# Editing a minibinder against a fungal alpha-galactosidase A

The starting design was a 66-residue minibinder that sat with one strand paired to a strand of its target, alpha-galactosidase A from Sordariomycetes, and another strand against a nearby basic and aromatic patch. All structures here were computed, and each effect on binding was judged from a predicted interface rather than measured.

Target sequence (possibly one domain of the protein): MDLEILNQEIDDDEAAYRVRVVRRVHYLTISRKPTAVLDIDTLCRPYLLIPKLPPFPDGNWTKMRISQAANGETEHVLSWDPLDGIHSLWHPRQVDVLSLKRTADHKARVKEVQFDGRILLSKVAIFEWWIPRLQRETEFYERISKDHCLGSGSVAPTFLGHIMEQERCVGFLLEKIDGRHPLLDDHPACEAALRKLHCIGWVHGDVNICNFLVHQSTGHVKLIDFEYAEPFEETKAQLELQKLKDEFSQMTER

Starting binder: RRKRRWDIWREGDDLVLVPVDDDNGDRLVYPLPDDADGRDVDNWAVLDDNVLLFDADGEEVLTIRL

A model of the two together, with the target as the first chain:
């Protein structure tokens, strides 16, 4: 069986897998409750798991669930329900997820990839339950791309296209900023960047030092990670400005 | 319905965990041991309040008590 486990997330209730068969991706869930179908050592190790899986039939099914039936025997059920995807396809470039070559990891679901001779960032949901966050961030980039206010493109990385898995959007490509995280002296520049975001009508929603990048050659500051971004609201904007101040105060105490 | 409690990723030499279903939840930061360089954080399990990390060969390399 020509299976490759691309990703896995395992907890007390179930093991979830993103599985490649040649050029098709399927999603597998193996139940651990009320009774575990396979032991945890097998579930965590693809080389032990793969030989124990049922055959993957041909076809456009999306999900397989393996569980223990009422009679105590192992059963599996296929689903053809569409996988959740990002609905905001606003950029003309679309790139197949399996064509991207990973070169480094960054934040959750963020990888450096080589594309067209450049190093870019990819952000991919991996599993359906991460789609709503990337949907929100994709909509954020769409809205700021249409904002004619000065400097909207300067507050965030450039959005470079959508990432597709078969016929659904699962993420996006971003410019990789050649930058570092802030040091104490960067506080005024970071505040200016955050206030610029507020000026164009948004709050970041997740202010911390790791979400600011100081450009190596120019010193300009960009914000990243807009999964929690929402429309501007004065109280929320003031709270995250205070959070930024607190983050820099913690630097002096460390 | 079962939500994932933790969003987990590597950030430089640190492992970062963020509670997914709690807007007020604190992020946790654990230094990775030197021999965990290059580990793929896409391979983990959250079991009985422990996070188990696995290397590319499927061997457990780290356990963190939450």
């Amino acid at each position: 069986m020509d299976l490759e486990i691309l990703n896995q997330e395992i907890d007390d209730d179930e093991a979830a897998y993103r599985v490649r068969v040649v050029r098709r991706v399927h999603y597998l869930t193996i139940s651990r409750k009320p009774t575990a179908v396979l032991d945890i050592d097998t579930l965590c190790r693809p080389y032990l798991l793969i030989p124990k899986l049922p055959p993957f039939p041909d076809g456009n099914w999306t999900k397989m669930r393996i569980s223990q039936a009422a009679n105590g025997e192992t059963e599996h059920v296929l689903s053809w329900d569409p996988l959740d995807g990002i609905h905001s396809l606003w950029h003309p470039r679309q790139v197949d997820v399996l064509s991207l070559k990973r070169t480094a990891d960054h934040k959750a679901r963020v990888k450096e990839v080589q594309f067209d001779g450049r190093i870019l960032l990819s952000k991919v949901a991996i599993f359906e339950w991460w789609i709503p966050r990337l949907q929100r961030e994709t909509e954020f980039y769409e809205r700021i791309s249409k904002d004619h206010c000065l400097g909207s493109g300067s507050v965030a990385p450039t959005f470079l296209g959508h990432i597709m898995e078969q016929e659904r959007c699962v993420g996006f490509l971003l410019e990789k900023i050649d930058g570092r995280h802030p040091l104490l002296d960067d506080h005024p520049a970071c505040e200016a960047a955050l206030r610029k975001l507020h000026c164009i009508g948004w709050v970041h929603g997740d202010v911390n030092i790791c979400n600011f990048l100081v450009h190596q050659s120019t010193g300009h500051v960009k914000l990243i990670d807009f999964e929690y971004a929402e429309p501007f609201e004065e109280t929320k904007a003031q709270l995250e400005l205070q959070k930024l101040k607190d983050e820099f105060s913690q630097m002096t105490e460390r | 319905r079962r939500k994932r409690r933790w969003d987990i990723w590597r950030e430089g030499d640190d492992l970062v965990l963020v509670p997914v279903d709690d807007d007020n939840g604190d992020r946790l930061v654990y230094p990775l041991p030197d021999d965990a360089d290059g580990r793929d954080v896409d391979n983990w399990a959250v079991l009985d309040d422990n996070v188990l990390l696995f290397d590319a060969d499927g061997e457990e390399v780290l356990t963190i008590r939450l």

On the binder's fourth strand, Trp44 and Val46 made backbone hydrogen bonds with target Ile10, while Ala45 rested against Ile10 and Leu47 against target Asp11 and Ile40. Binder Phe54, on the fifth strand, covered target Cys44. On the binder's first strand, Asp7 formed salt bridges with target Arg109 and Arg133 and touched Trp130, while Trp9 lay against target Lys107 and Ala108. Each variant was made from the best design so far and compared with it.

## The paired strand and the first strand

Predicted binding strength for W44Y+D57R seemed level with the starting design. On the binder's fourth strand, Tyr44 lay against target Glu9 as tryptophan had, although the backbone hydrogen bond to target Ile10 was lost. Binder loop position 57 only grazed target Tyr47 with either charge, and binder Arg5 picked up contact with target Trp130. These small changes apparently balanced, and the edits were not kept.

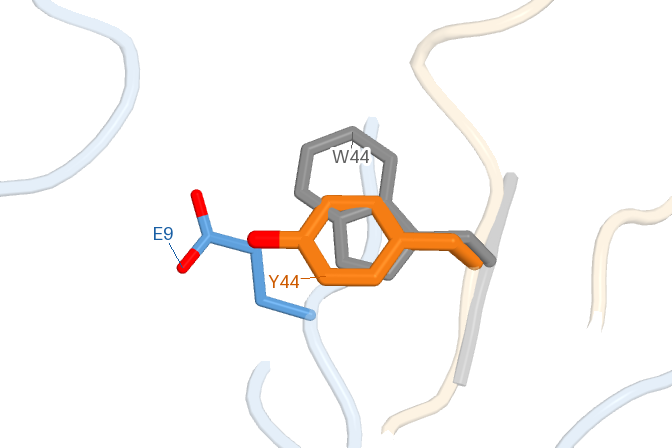
W44Y beside target Glu9, with the old side chain in gray, the new one in orange and the target in blue. Dashes in these pictures mark polar contacts in a single prediction; only those that persist from model to model count as bonds in the text.

With W9Y+R10V, the target was expected to be held about as tightly as before. On the binder's first strand, the smaller Tyr9 still reached target Lys107 but no longer Ala108. Binder position 10 only brushed target His106, whether arginine or valine, so it probably had little to lose. The starting design stayed in place.

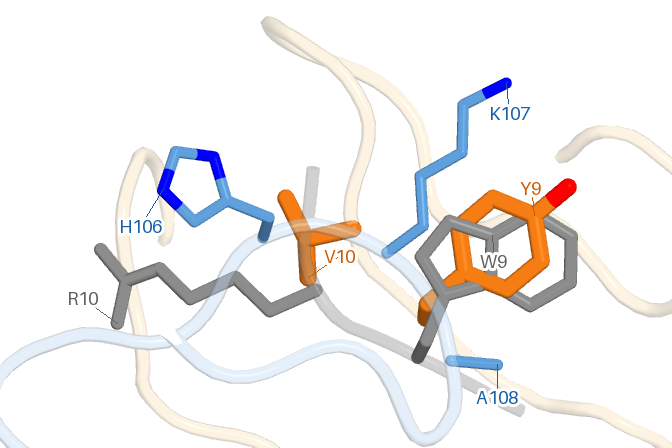
W9Y+R10V with target His106, Lys107 and Ala108.

With W44Y+L47H+D48N, the binder was predicted to rank alongside the starting design. Binder His47 kept leucine's contact with target Ile40 and exchanged packing against Asp11 for hydrogen bonds to target Asp12 and Arg32, while binder Val46 moved against Asp11. Binder Asn48 kept the backbone hydrogen bond to Asp12 and removed a negative charge beside it. Binder Tyr44, however, lost its contact with target Glu9 and its bond to Ile10, which may have offset the gains. The variant was not adopted.

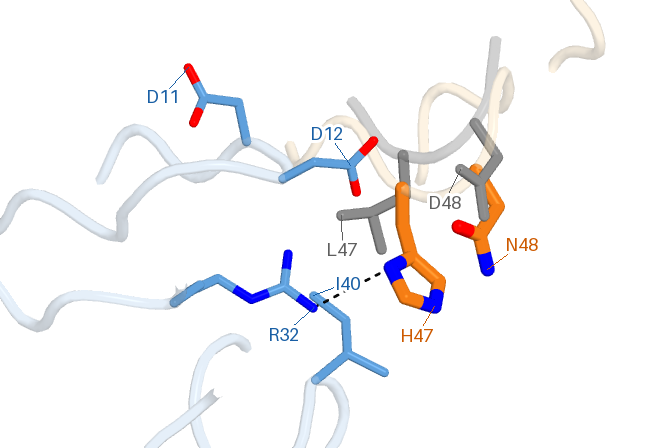
L47H+D48N with target Asp11, Asp12, Arg32 and Ile40.

## The sheet face near target Ile40 and Cys44

The binder with R27T+F54S+E59V was predicted to underperform the starting design by a wide margin. It could not be placed reliably on the target, so only the old contacts offered clues. Binder loop residues Arg27 and Glu59 had made only glancing contact, whereas Phe54 had covered target Cys44. Replacing that hydrophobic cover with a small polar serine was a plausible cause, though the edit was not tested alone.

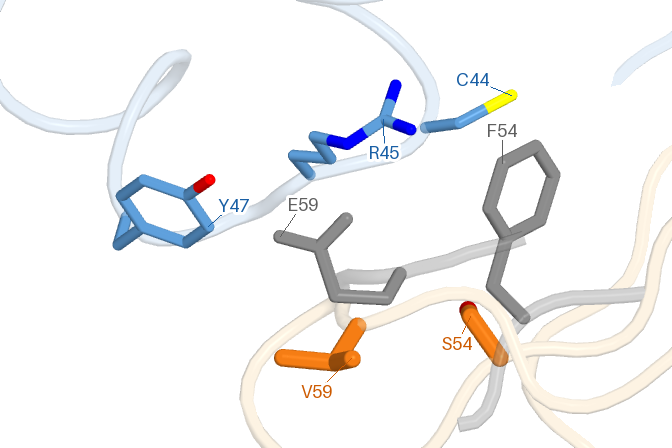
F54S+E59V with target Cys44, Arg45 and Tyr47.

Computed binding for R4N+A45W+D57N seemed far weaker than for the starting design, and no dependable arrangement of the complex emerged. Binder loop residues Arg4 and Asp57 had made little or no contact, but Ala45 had sat directly against target Ile10. A tryptophan there may have been too bulky to let the strands pair.

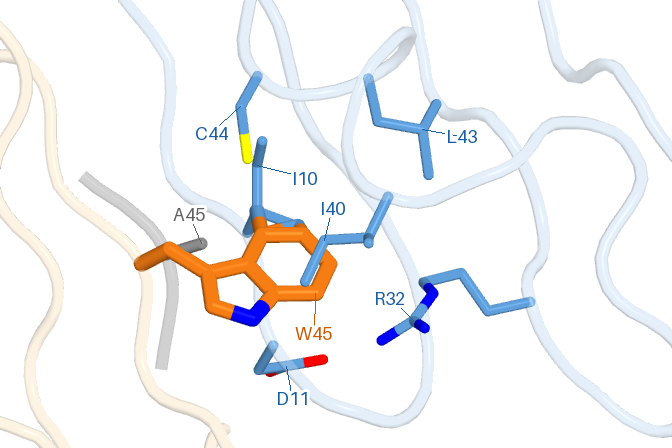
A45W among target Ile10, Asp11, Arg32, Ile40, Leu43 and Cys44.

Had W9F+W44F+L47D been adopted, the predicted hold on the target would have been much weaker. The binder's position became uncertain. Both phenylalanine edits preserved aromatic character, while L47D put a short, charged side chain where leucine had met target Ile40 and Asp11. Lost packing and repulsion from the target's acidic strand were possible causes, but the edits could not be separated.

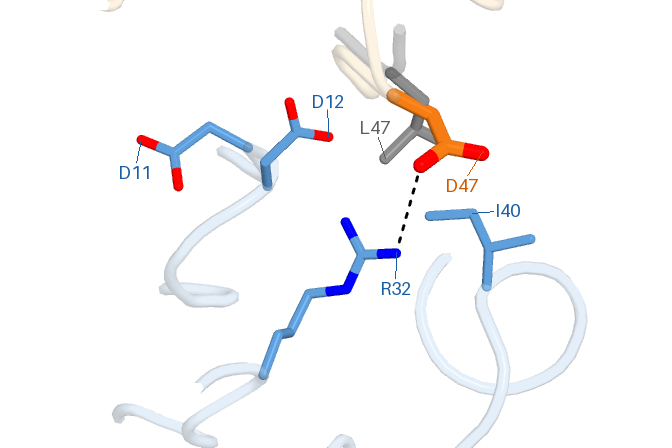
L47D with target Asp11, Asp12, Arg32 and Ile40.

## The target surface from Arg102 to Ala108

With R10Q+D40H, the binder ranked about even with the starting design in predicted binding. Binder loop residue Asp40 had formed a salt bridge with target Arg102 while sitting near the like charge of target Asp105. His40 gave up the bridge and instead lay against Asp105 and hydrogen-bonded to it, apparently an even trade. Binder Gln10 only skimmed target His106, as arginine had. Neither edit was kept.

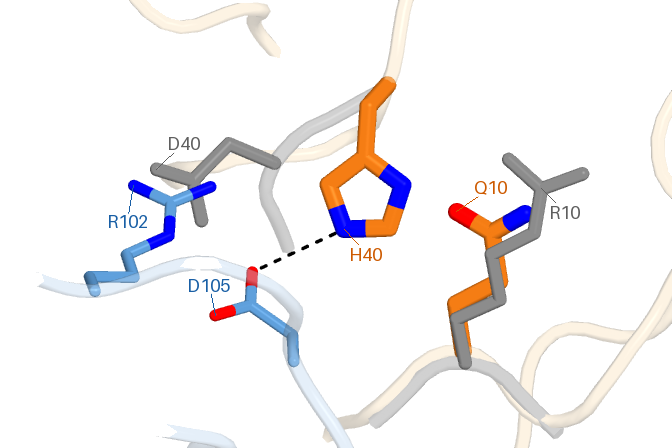
D40H+R10Q with target Arg102 and Asp105, the old binder laid onto the new pose.

The binder with R2H+W9Q+D57W fell far short of the starting design in modelled binding and had no reliable placement. Binder Arg2 and Asp57 had been peripheral, while Trp9 had rested on target Lys107 and Ala108. Since tyrosine had been tolerated at position 9, loss of the aromatic ring may have mattered, although the bulky Trp57 could also have contributed.

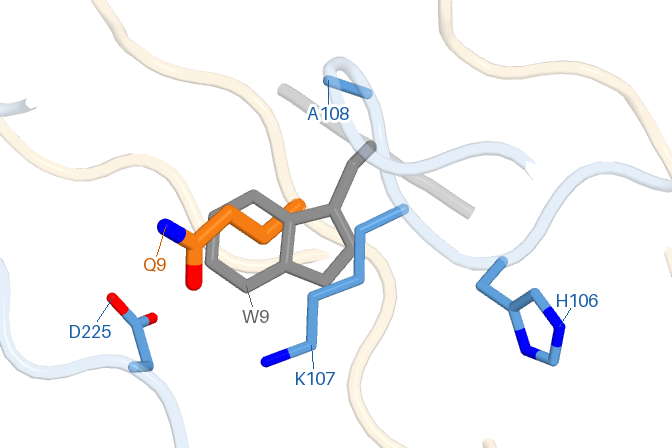
W9Q with target His106, Lys107, Ala108 and Asp225.

## Across the binder's sheet

Predicted binding strength for A45V+D48R seemed lower than for the starting design. Binder Val45 kept contact with target Ile10 and also reached Cys44. In the binder loop after the fourth strand, Arg48 retained the backbone hydrogen bond to target Asp12 and removed the like-charge pairing. These contacts looked favorable and did not explain the decline.

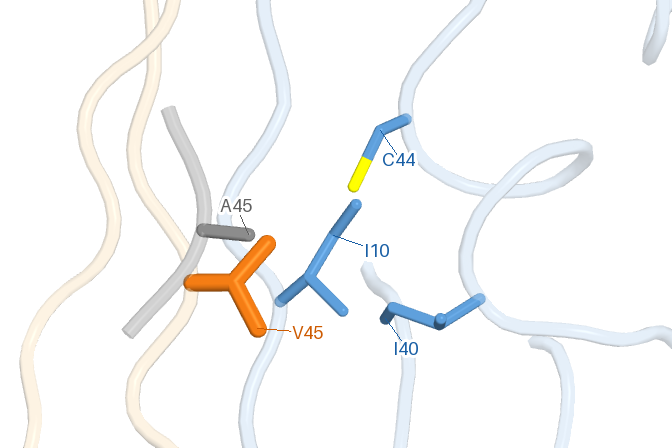
A45V with target Ile10, Ile40 and Cys44.

With D7W+L47N, the target was expected to be held far more weakly, and the complex could not be modelled with confidence. D7W put a large ring where binder Asp7 had paired with target Arg109 and Arg133. L47N put a small polar group where binder Leu47 had met target Ile40. Crowding at the first site or lost packing at the second could have been responsible.

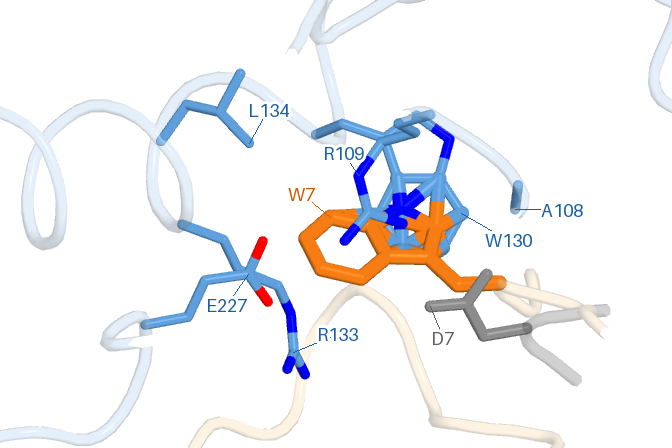
D7W among target Ala108, Arg109, Trp130, Arg133, Leu134 and Glu227.

With L47H+F54L, the binder was predicted to rank above the starting design. Binder His47 stayed against target Ile40 and hydrogen-bonded to target Arg32, its polar ring suiting a site that was partly hydrophobic and partly charged. Binder Leu54 still covered target Cys44. Elsewhere, binder Val46 gained contact with target Asp11, and binder Glu59 formed a salt bridge with target Arg45. Binder Glu11 left target Cys210, and binder Asp40 no longer sat near target Asp105.

L47H had already appeared in a variant with no net gain, and F54L was not tested alone, so the credit belonged to the pair. Both were carried forward in the best design so far.

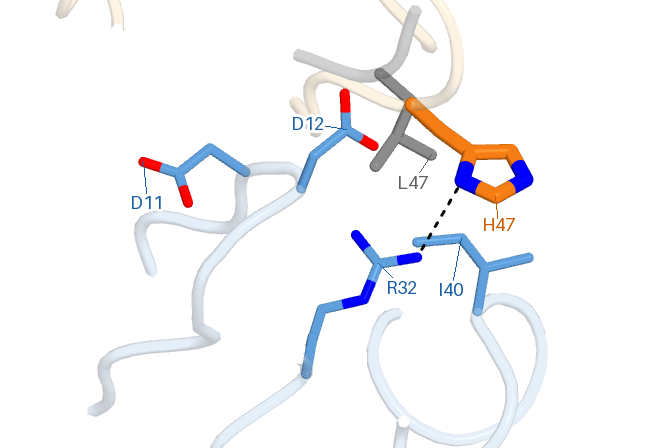
L47H with target Asp11, Asp12, Arg32 and Ile40.

The binder with D7V+W9F+N43Y was computed to underperform the best design so far by a large margin, with no trustworthy placement. The edits removed binder Asp7's charge beside target Arg109 and Arg133, shrank the ring facing target Lys107 and Ala108, and enlarged the loop residue against target Gln8. Both variants containing W9F had now fared badly, but other edits accompanied it each time.

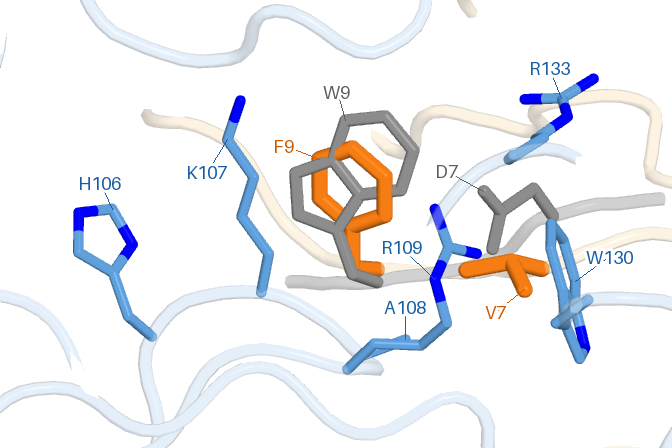
D7V+W9F with target His106, Lys107, Ala108, Arg109, Trp130 and Arg133.

## The rim at target Arg45 and Tyr47

Predicted binding strength for W44Y+D57R+E59D seemed higher than for the best design so far. Binder Arg57 lay against target Tyr47, which aspartate had only grazed; arginine's flat, cationic end generally suits an aromatic ring. In the same binder loop, the shorter Asp59 kept the salt bridge to target Arg45 but lost glutamate's packing there and its hydrogen bond to Tyr47. Binder Tyr44 came away from target Glu9, and binder Glu11 regained target Cys210.

W44Y+D57R had made no clear difference in the starting design, so the gain may have depended on E59D, on the L47H+F54L background, or on both. All three edits were kept.

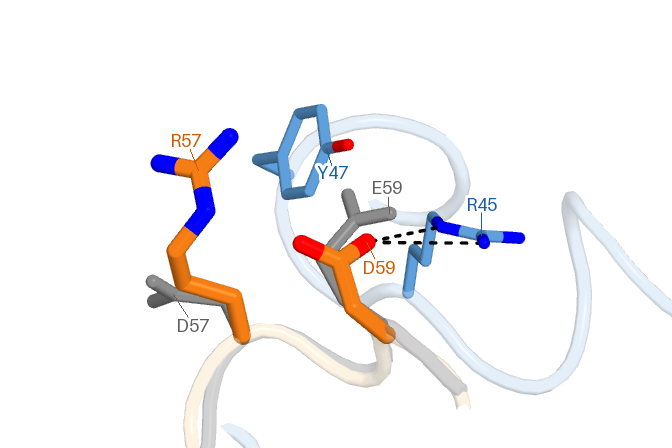
D57R+E59D with target Arg45 and Tyr47.

## The aromatic patch at target Trp129 and Trp130

With D7L+E11Q, the target was expected to be held more tightly than by the best design so far. The binder shifted, and its Leu7 settled against target Trp129, Trp130 and Arg133. This gave up aspartate's salt bridges but also removed a negative charge near target Glu227, and a medium hydrophobic side chain plausibly suited the tryptophan rings. Binder Gln11 kept contact with target Cys210 and added packing and a hydrogen bond with target Asn208.

In the new position, binder Trp9 moved from target Lys107 to Trp130, binder Val20 moved from target Trp130 to Trp129, and binder Asp23 formed a salt bridge with target Arg136. Neither edit could be credited alone, and both were carried forward.

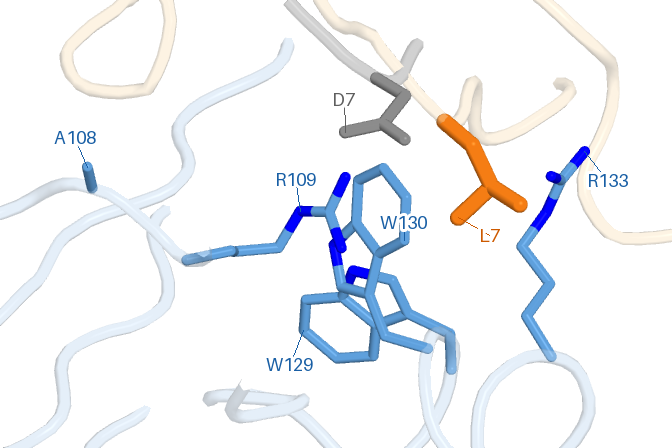
D7L with target Ala108, Arg109, Trp129, Trp130 and Arg133.

## The binder's loops and the end of its fourth strand

With D42K+H47R, the binder was predicted to rank below the best design so far. Binder loop residue Asp42 had by now come to lie against target Ala108, hydrogen-bonded to the backbone of target Arg109, and Lys42 made no lasting contact. Binder Arg47 still touched target Ile40 but lost the hydrogen bond to target Arg32, an unlikely partner for another arginine. The binder also shifted, drawing its Leu7 off target Trp129 and Arg133 and its Trp9 off Trp130. A new salt bridge from binder Lys3 to target Asp11 apparently did not compensate.

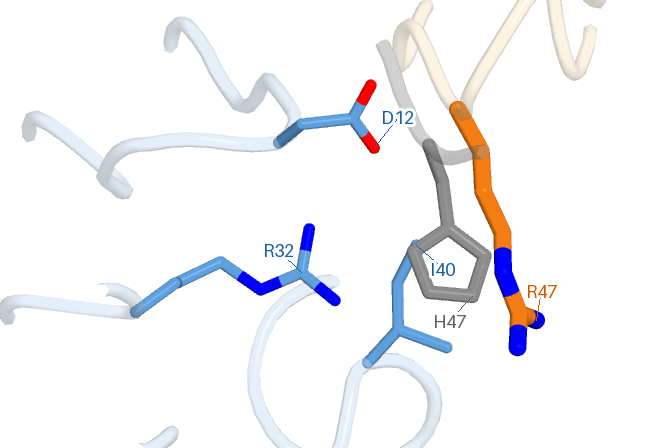
H47R with target Asp12, Arg32 and Ile40.

The binder with D48Y+G58Y greatly underperformed the best design so far in predicted binding, and its placement was unresolved. Binder Asp48 had made a backbone hydrogen bond to target Asp12, and binder Gly58 had only brushed target Cys44 and Arg45. Bulky tyrosines may have crowded these loops, or the second loop may have needed glycine's backbone flexibility.

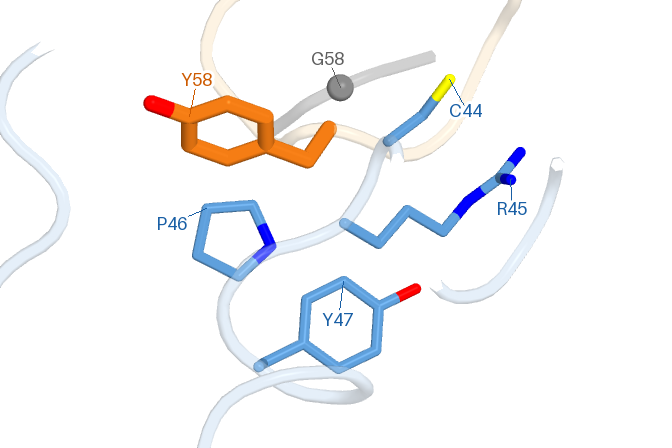
G58Y with target Cys44, Arg45, Pro46 and Tyr47.

Computed binding strength for V20I+D22L seemed lower than for the best design so far. Binder loop residue Ile20 met target Trp129 as valine had, and binder position 22 made no consistent contact before or after. However, binder Asp23 lost its salt bridge to target Arg136, and binder Arg27 lost its hydrogen bond to target Tyr228. The edits may have reshaped the loop carrying those residues, and they were not kept.

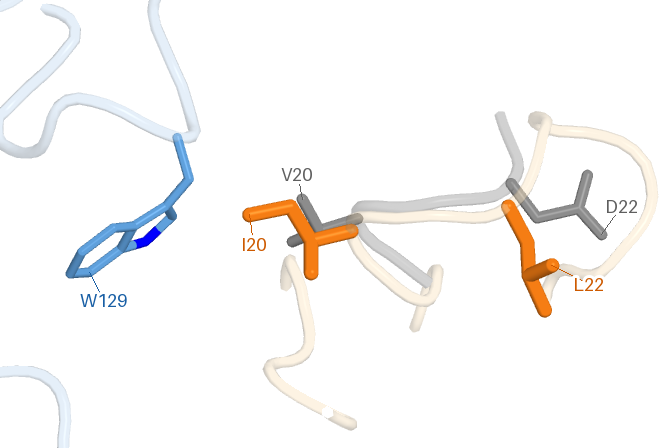
V20I+D22L with target Trp129.

## The whole interface

The best design overall carried D7L+E11Q+W44Y+L47H+F54L+D57R+E59D. It was predicted to bind far better than the starting design, and its interface was modelled with confidence.

Final binder: RRKRRWLIWRQGDDLVLVPVDDDNGDRLVYPLPDDADGRDVDNYAVHDDNVLLLDARGDEVLTIRL

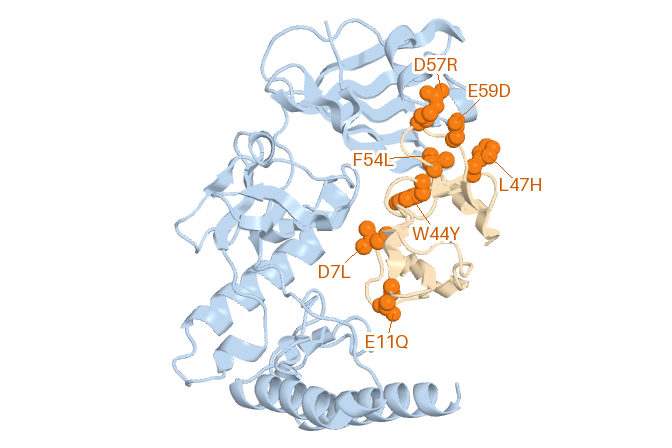
The final complex, with the target in pale blue, the binder in pale orange and the side chains that differ from the start as orange spheres.

The predictions favored a binder strand paired with the target's acidic strand, held by backbone hydrogen bonds from binder Val46 to target Ile10 and Asp12. Around it, they favored a small Ala45 against target Ile10, a His47 able both to touch target Ile40 and to hydrogen-bond with Arg32, and a hydrophobic Leu54 over target Cys44. Binder position 44 accepted tryptophan or tyrosine. The tyrosine's contact with target Glu9 varied between models but was present in the final one.

At the target's Trp129, Trp130 and Arg133, the favored binder side chains were hydrophobic: Leu7, the aromatic Trp9 and Val20. Polar binder residues completed the edges, with Gln11 at target Asn208, Asp23 at target Arg136, Arg27 at target Asp206 and Tyr228, Asp42 at the backbone of target Arg109, Arg57 at target Tyr47 and Asp59 at target Arg45.

The predictions disfavored variants with larger residues at binder positions 45, 48 or 58, aspartate, asparagine or arginine at 47, serine at 54, or lysine at 42. They also disfavored those with tryptophan or valine at 7, glutamine or phenylalanine at 9, or a more hydrophobic loop at 20 and 22. Because every variant combined edits, these preferences were better supported for the combinations than for any single residue.